Student: The target is an anti-sigma factor antagonist from Caldicellulosiruptor, with this sequence: MDFEAIIMEGTLILKIKGELDQYNADRYRLRFDMKIVSPEVQKVVIDISELSFMDSSGVGFLVGRFRTAKAFAKELVLVCNSNYINKLLSTCGIEKLIKKYTTIEEALS

The starting design is a 65-residue minibinder: HPLTRAFLRENLAIAQRLFAILEKGYAKALAGDATPENIERRGYLREALRDTRESLEELERKLAQ

Computed backbone of the complex, before any changes:
């Protein structure tokens, strides 16, 4: 797993590549939380469009980051244009909890 | 791919800092009014504290080995 982090005008954009499995969820969840709770961040966009794989541990990772953002009164949304990942998200019902957009531009509007 | 000891120590430091931030957030939420929004925030903070404490304990165990 690899990721890019950019902060623009109070919005943290996290783009994730590769595999979001148990190993990577355990490796990175604390680092993501530290970025989310940063005082200059009010909105979080997690772009998962470039994931090649995600399982139930990956879904738990996304829910956990949403809960952290919510605890600090921050907005968190997803971006995904992958048919494979979007089917996984729909099956688990995550879209009822976390708002999802197809593009970063839509998430920023 | 197994975690190195340097990576484990870095994650432990991050977990300790995050736990302190979450404790402050939880104390603030407890001191505030019991609005529906604030009650929900308390619940999220309690879960985040539990998860971070579990991470701390696991990291400490791995470093003790």
């Amino acid at each position: 797993m690899d990721f890019e982090a950019i902060i623009m005008e109070g919005t943290l954009i996290l783009k994730i590549k590769g595999e979001l499995d148990q190993y990577n969820a355990d490796r990175y969840r604390l680092r993501f939380d530290m970025k989310i709770v940063s005082p200059e961040v009010q909105k979080v966009v997690i772009d998962i469009s470039e994931l090649s794989f995600m399982d139930s541990s990956g879904v738990g990772f996304l829910v956990g980051r949403f809960r952290t953002a919510k605890a600090f009164a921050k907005e968190l949304v997803l971006v995904c244009n992958s048919n494979y990942i979007n089917k996984l998200l729909s099956t688990c019902g995550i879209e009822k909890l976390i708002k999802k957009y197809t593009t970063i531009e839509e998430a920023l509007s | 791919h197994p975690l190195t000891r340097a990576f484990l120590r870095e994650n432990l430091a991050i977990a300790q800092r995050l736990f302190a931030i979450l404790e402050k957030g939880y104390a603030k939420a407890l001191a505030g009014d019991a609005t529906p929004e604030n009650i929900e925030r308390r619940g999220y903070l309690r879960e985040a504290l539990r998860d971070t404490r579990e991470s701390l304990e696991e990291l400490e165990r791995k470093l003790a080995q």

Where do they meet?

Tutor: On a helical surface of the target, where Leu30, Met34, Val37, Ala71 and Phe72 form a hydrophobic patch bordered by charged residues, including Asp26, Arg27, Arg31 and Arg67. The binder's first helix lays Ile14, Leu18 and Ile21 on the patch, while its second reaches the target's Arg67 through Phe72. Every structure here, and every gain, loss or tie, is a computed estimate rather than a measurement.

Student: What does tyrosine in place of the binder's Ser55 do to affinity?

Tutor: It lowers predicted affinity. Serine rests against the target's Leu30. Tyrosine keeps that contact, reaches Arg29 and hydrogen-bonds to the backbone of Asp26, so the contacts alone don't explain the loss. The starting design remains the current lead.

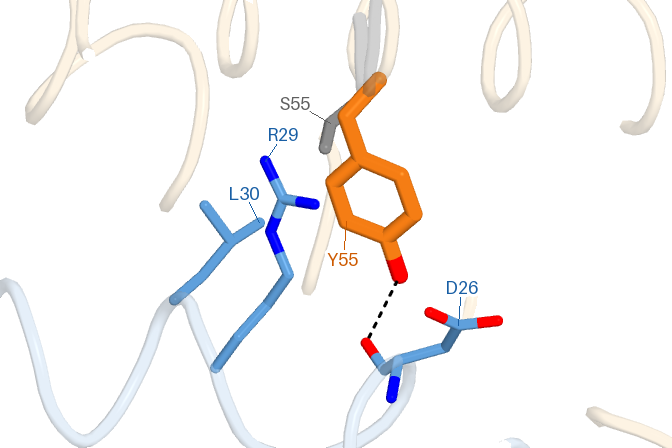
Tyrosine (orange) in place of the binder's Ser55 (gray), with the target's Asp26, Arg29 and Leu30 in blue. Throughout, dashed lines are the polar contacts of just the one model drawn; the text counts only contacts that most of the models share.

Student: Briefly, what is the expected effect of lysine in place of Ser55?

Tutor: It is expected to enhance binding, and this variant becomes the current lead. Lysine still lies against the target's Leu30. Elsewhere, the binder's Tyr44 gains hydrogen bonds to the target's Thr68 and Gly64 backbone, while the binder's His1 and Leu3 lose their contacts. A positive charge may suit the target's nearby Asp26, though no salt bridge appears in this model.

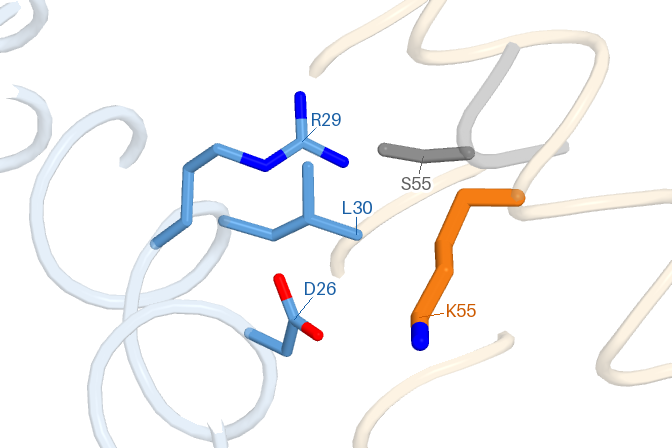
Lysine in place of Ser55, with the target's Asp26, Arg29 and Leu30.

Student: How would binding shift with aspartate in place of Asn11?

Tutor: It would probably strengthen, according to the prediction, and the swap is carried forward. Asparagine's hydrogen bond to the target's Arg31 becomes a salt bridge. Aspartate is almost the same size, so it plausibly adds charge attraction without needing more room.

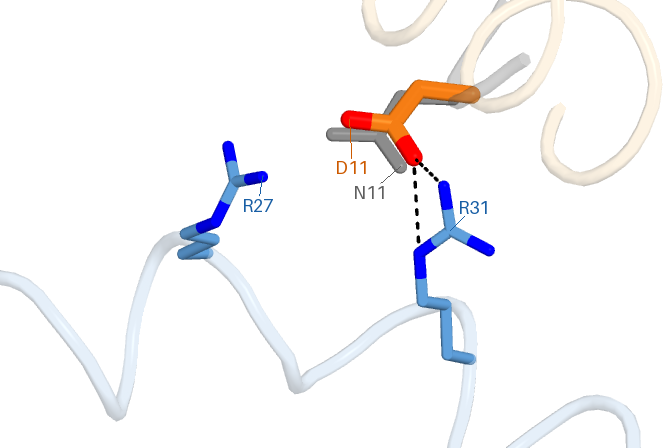
Aspartate in place of Asn11, with the target's Arg27 and Arg31.

Student: Does histidine in place of Arg17 make the association less stable?

Tutor: No, computed stability is about the same, so Arg17 stays. Both side chains lean on the target's Met34, which suggests that this contact doesn't need arginine's length or charge.

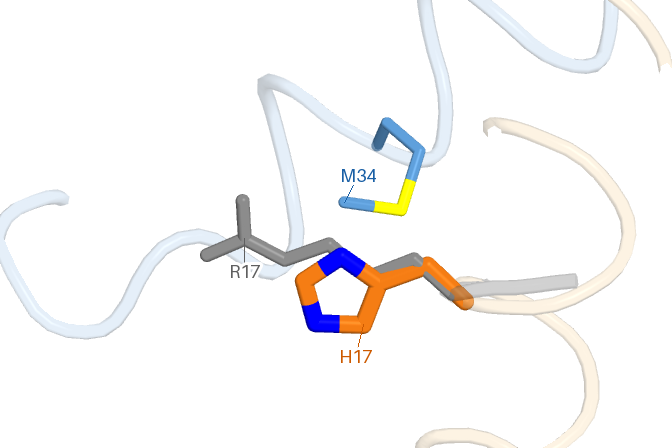
Histidine in place of Arg17, beside the target's Met34.

Student: Is binding diminished with leucine in place of Glu10 and arginine in place of Leu22?

Tutor: Yes, predicted binding is greatly diminished, and neither swap is kept. In the current lead, Glu10 forms a salt bridge with the target's Arg31, and Leu22 touches its Phe72. The variant cannot be placed reliably on the target, so its contacts are unknown. A charge beside the hydrophobic patch could be costly, but the two swaps aren't separated here.

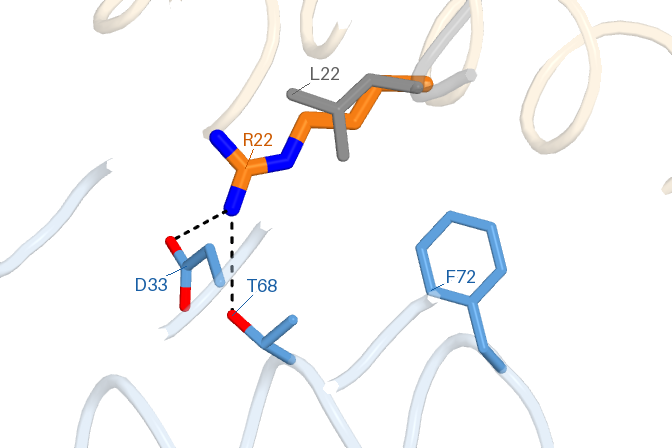
Arginine in place of Leu22, with the target's Asp33, Thr68 and Phe72.

Student: What does tyrosine in place of Ile14 do to affinity?

Tutor: It sharply lowers modelled affinity, so Ile14 stays. Isoleucine nestles among the target's Leu30, Arg31 and Met34, whereas tyrosine loses Leu30. A long ring with a polar tip probably fits this spot less well than a compact, branched hydrocarbon.

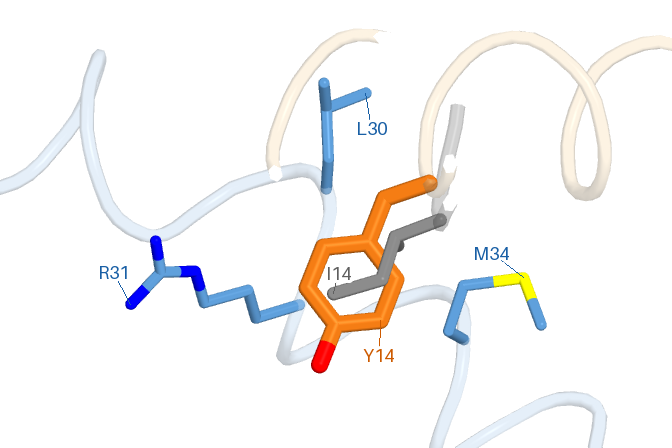
Tyrosine in place of Ile14, with the target's Leu30, Arg31 and Met34.

Student: What should I expect from tyrosine in place of Asp11 together with isoleucine in place of Leu45?

Tutor: Binding is expected to fall steeply, and the current lead stands. Tyrosine lies against the target's Arg31 and hydrogen-bonds to its Arg27 backbone, but the salt bridges from binder positions 10 and 11 to Arg31 vanish. On the second helix, isoleucine keeps leucine's contact with the target's Ala71 but loses Phe72. Either swap, or both, could be responsible.

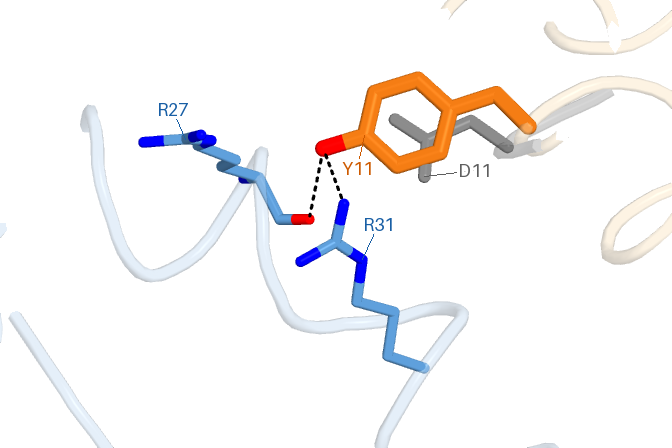
Tyrosine in place of Asp11, with the target's Arg27 and Arg31.

Student: How would binding shift if the binder took on glutamate in place of Phe7?

Tutor: It is predicted to strengthen, making this the current lead. Phe7 touches the target's Arg27 and Arg31 in the starting design, but has no lasting contact just before this swap. Glutamate only grazes Arg27, though its negative charge may suit those arginines. Elsewhere, the binder's Lys55 gains a salt bridge with the target's Asp26, while the binder's Ile14 slips off the target's Leu30.

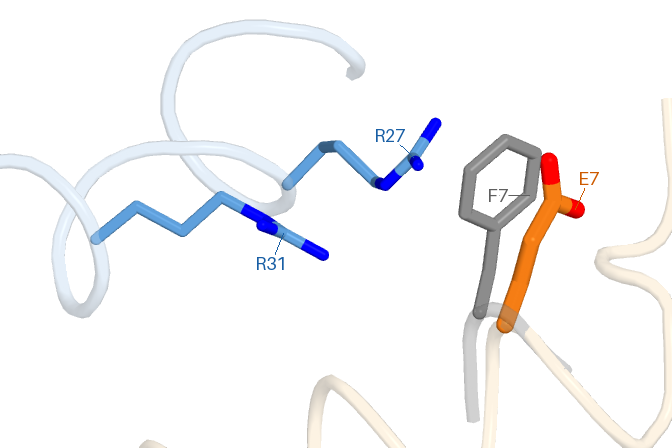
Glutamate in place of Phe7, with the target's Arg27 and Arg31.

Student: Does phenylalanine in place of both Leu18 and Leu45 make the association less stable?

Tutor: No, the modelled association becomes more stable, and both swaps join the current lead. Phe18 keeps leucine's contacts with the target's Leu30, Asp33 and Met34 and extends to Val37. Phe45, like leucine, covers the target's Ala71 and Phe72. The binder's Ile14 regains the target's Leu30, while Tyr44 loses its bond to the target's Gly64. Larger rings may fill the patch better, but neither can be credited alone.

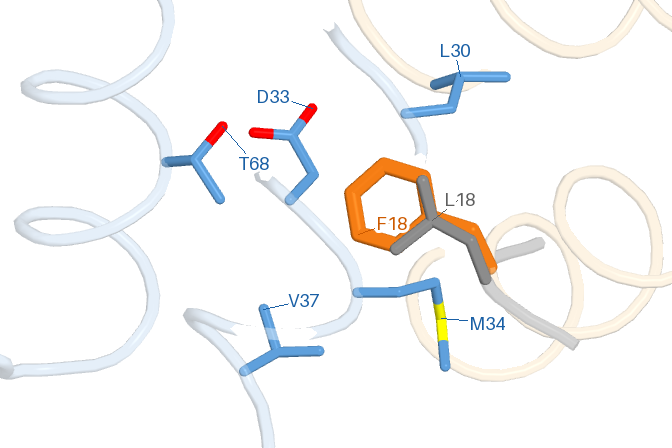
Phenylalanine in place of Leu18, with the target's Leu30, Asp33, Met34, Val37 and Thr68.

Student: Is binding diminished in the variant with leucine in place of Ile39?

Tutor: No, predicted binding is about the same, and Ile39 stays. Neither side chain makes lasting contact with the target from this spot on the second helix, which probably explains the tie.

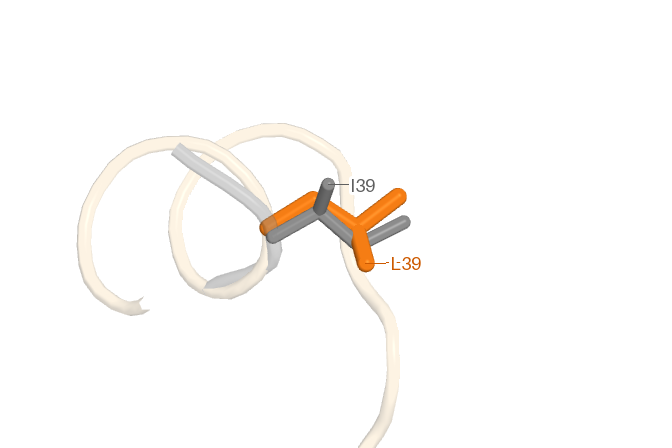
Leucine in place of Ile39, with no target residue near enough to show.

Student: What do aspartate in place of Glu10 and glycine in place of the binder's Asp33 do to affinity?

Tutor: Nothing meaningful; computed affinity holds steady, and neither is kept. Glutamate lies along the target's Arg31 and forms a salt bridge with it, while the shorter aspartate hardly reaches it. Binder position 33 sits in a loop and has no persistent target contact either way.

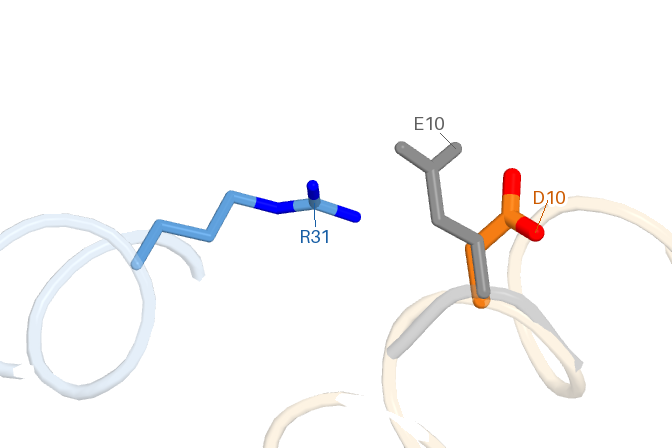
Aspartate in place of Glu10, beside the target's Arg31.

Student: In short, what is the expected effect of alanine in place of Glu10?

Tutor: Essentially no effect on binding is expected, so the current lead stands. Alanine gives up both the packing and the salt bridge with the target's Arg31. That bridge therefore looks dispensable, perhaps because the binder's Asp11 pairs with the same arginine.

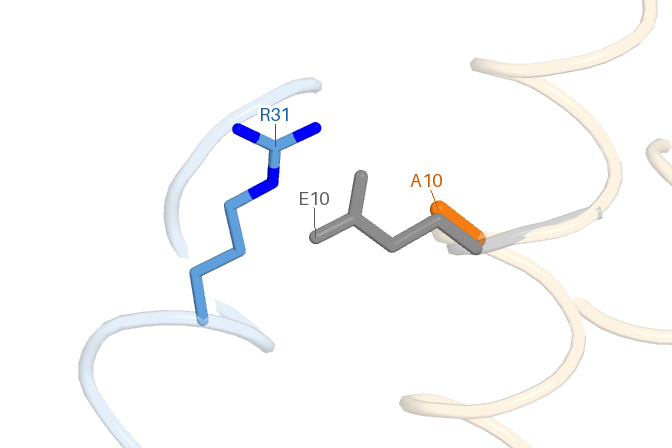
Alanine in place of Glu10, beside the target's Arg31.

Student: How would binding shift with glutamate in place of Arg17?

Tutor: It would probably not shift, by the prediction, and Arg17 stays. Glutamate rests on the target's Met34 just as arginine and histidine do. Since even reversing the charge makes little difference, charge seems unimportant here.

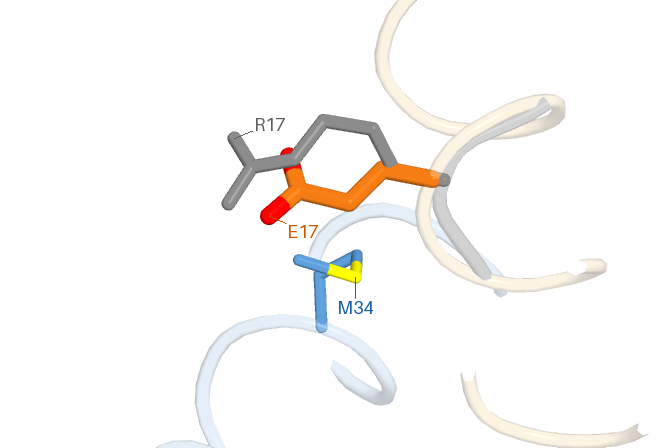
Glutamate in place of Arg17, beside the target's Met34.

Student: Does isoleucine in place of Ala15 make the association less stable?

Tutor: Yes, the computed association becomes less stable, so Ala15 stays. Alanine just brushes the target's Leu30, and isoleucine presses against it. However, the binder's His1, Leu3 and Glu10 lose their respective interactions with the target's Tyr23, Arg27 and Arg31. The added bulk may nudge the first helix out of position.

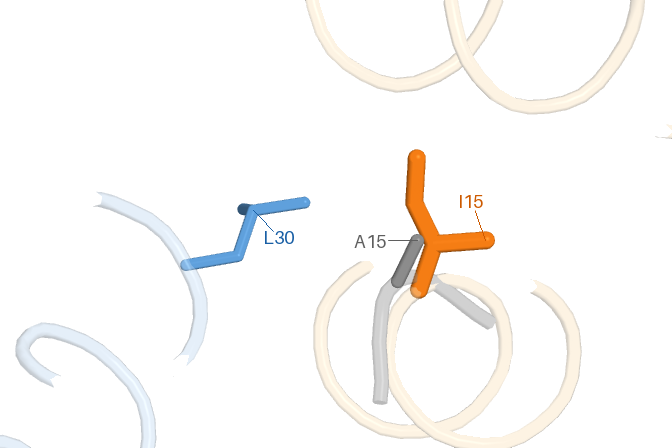
Isoleucine in place of Ala15, beside the target's Leu30.

Student: Is binding diminished with tyrosine in place of His1 and lysine in place of Asp11?

Tutor: Yes, predicted binding is diminished, and both swaps are dropped. At the binder's tip, His1 makes a backbone hydrogen bond to the target's Tyr23, whereas tyrosine finds no stable partner. Lysine trades aspartate's salt bridge with the target's Arg31 for a faint touch on Arg27. The binder's Glu10 bridge and Ile14 packing with Arg31 also go. Repulsion between lysine and the arginines is plausible, though this variant doesn't isolate it.

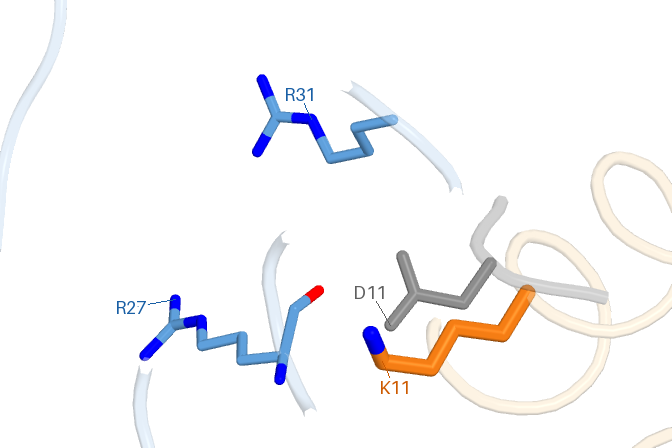
Lysine in place of Asp11, with the target's Arg27 and Arg31.

Student: What does glutamine in place of Glu7 do to affinity?

Tutor: Modelled affinity holds steady, and Glu7 stays. Both residues only skim the target's Arg27. Because neutral glutamine does about as well, the earlier gain may owe more to replacing a poorly engaged phenylalanine with something polar than to negative charge.

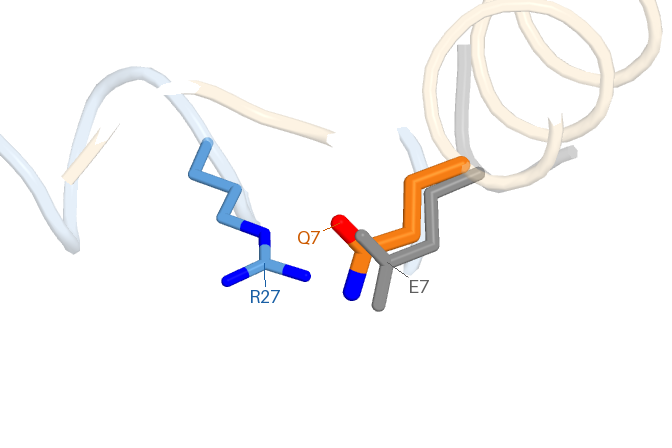
Glutamine in place of Glu7, beside the target's Arg27.

Student: What is the expected effect of aspartate in place of Glu10 plus proline in place of Arg41?

Tutor: They are expected to diminish binding, so neither is kept. Aspartate again loses the salt bridge and scarcely meets the target's Arg31. Arg41 touches the target's Ala71 and hydrogen-bonds to its backbone, while proline does neither and tends to disrupt helices. Since position 10 tolerates aspartate in an earlier variant, proline is the likelier cause.

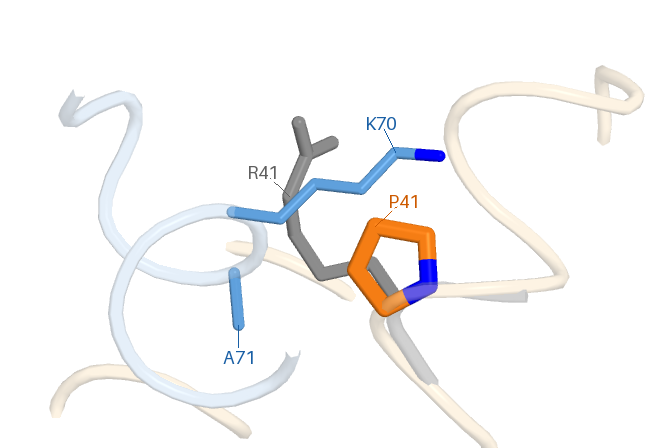
Proline in place of Arg41, with the target's Lys70 and Ala71.

Student: Which design comes out best overall?

Tutor: The one carrying Glu7, Asp11, Phe18, Phe45 and Lys55. It is predicted to bind far better than the start, with a confidently modelled interface. Its sequence is: HPLTRAELREDLAIAQRFFAILEKGYAKALAGDATPENIERRGYFREALRDTREKLEELERKLAQ

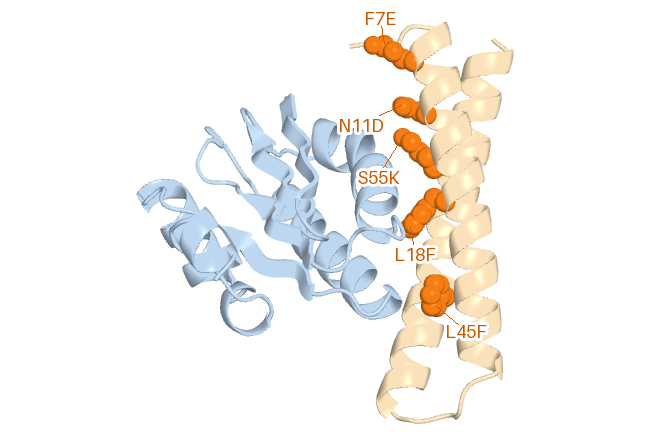
The whole final complex, with the target pale blue, the binder pale orange and the side chains that differ from the start as orange spheres.

Student: So what does this target want from a binder?

Tutor: The predictions favor a hydrophobic core over the target's Leu30, Met34, Val37, Ala71 and Phe72. The binder supplies compact Ile14, phenylalanines at 18 and 45, favored as a pair, and contacts from Ile21 and Leu22. Around that core, they favor aspartate at 11 facing the target's Arg31, lysine at 55 near its Asp26, and a polar residue at 7. On the second helix, Arg41 and Tyr44 hydrogen-bond to the target's Ala71 backbone and Thr68, while Glu40 and Glu47 pair with its Lys70 and Arg67, though no variant isolates those interactions. Binder positions 10, 17 and 39 appear tolerant.

The predictions disfavor tyrosine at 14 or 55 and extra bulk at 15. With less certainty, because these come in paired swaps, they also argue against tyrosine or lysine at 11, arginine at 22, proline at 41 and isoleucine at 45.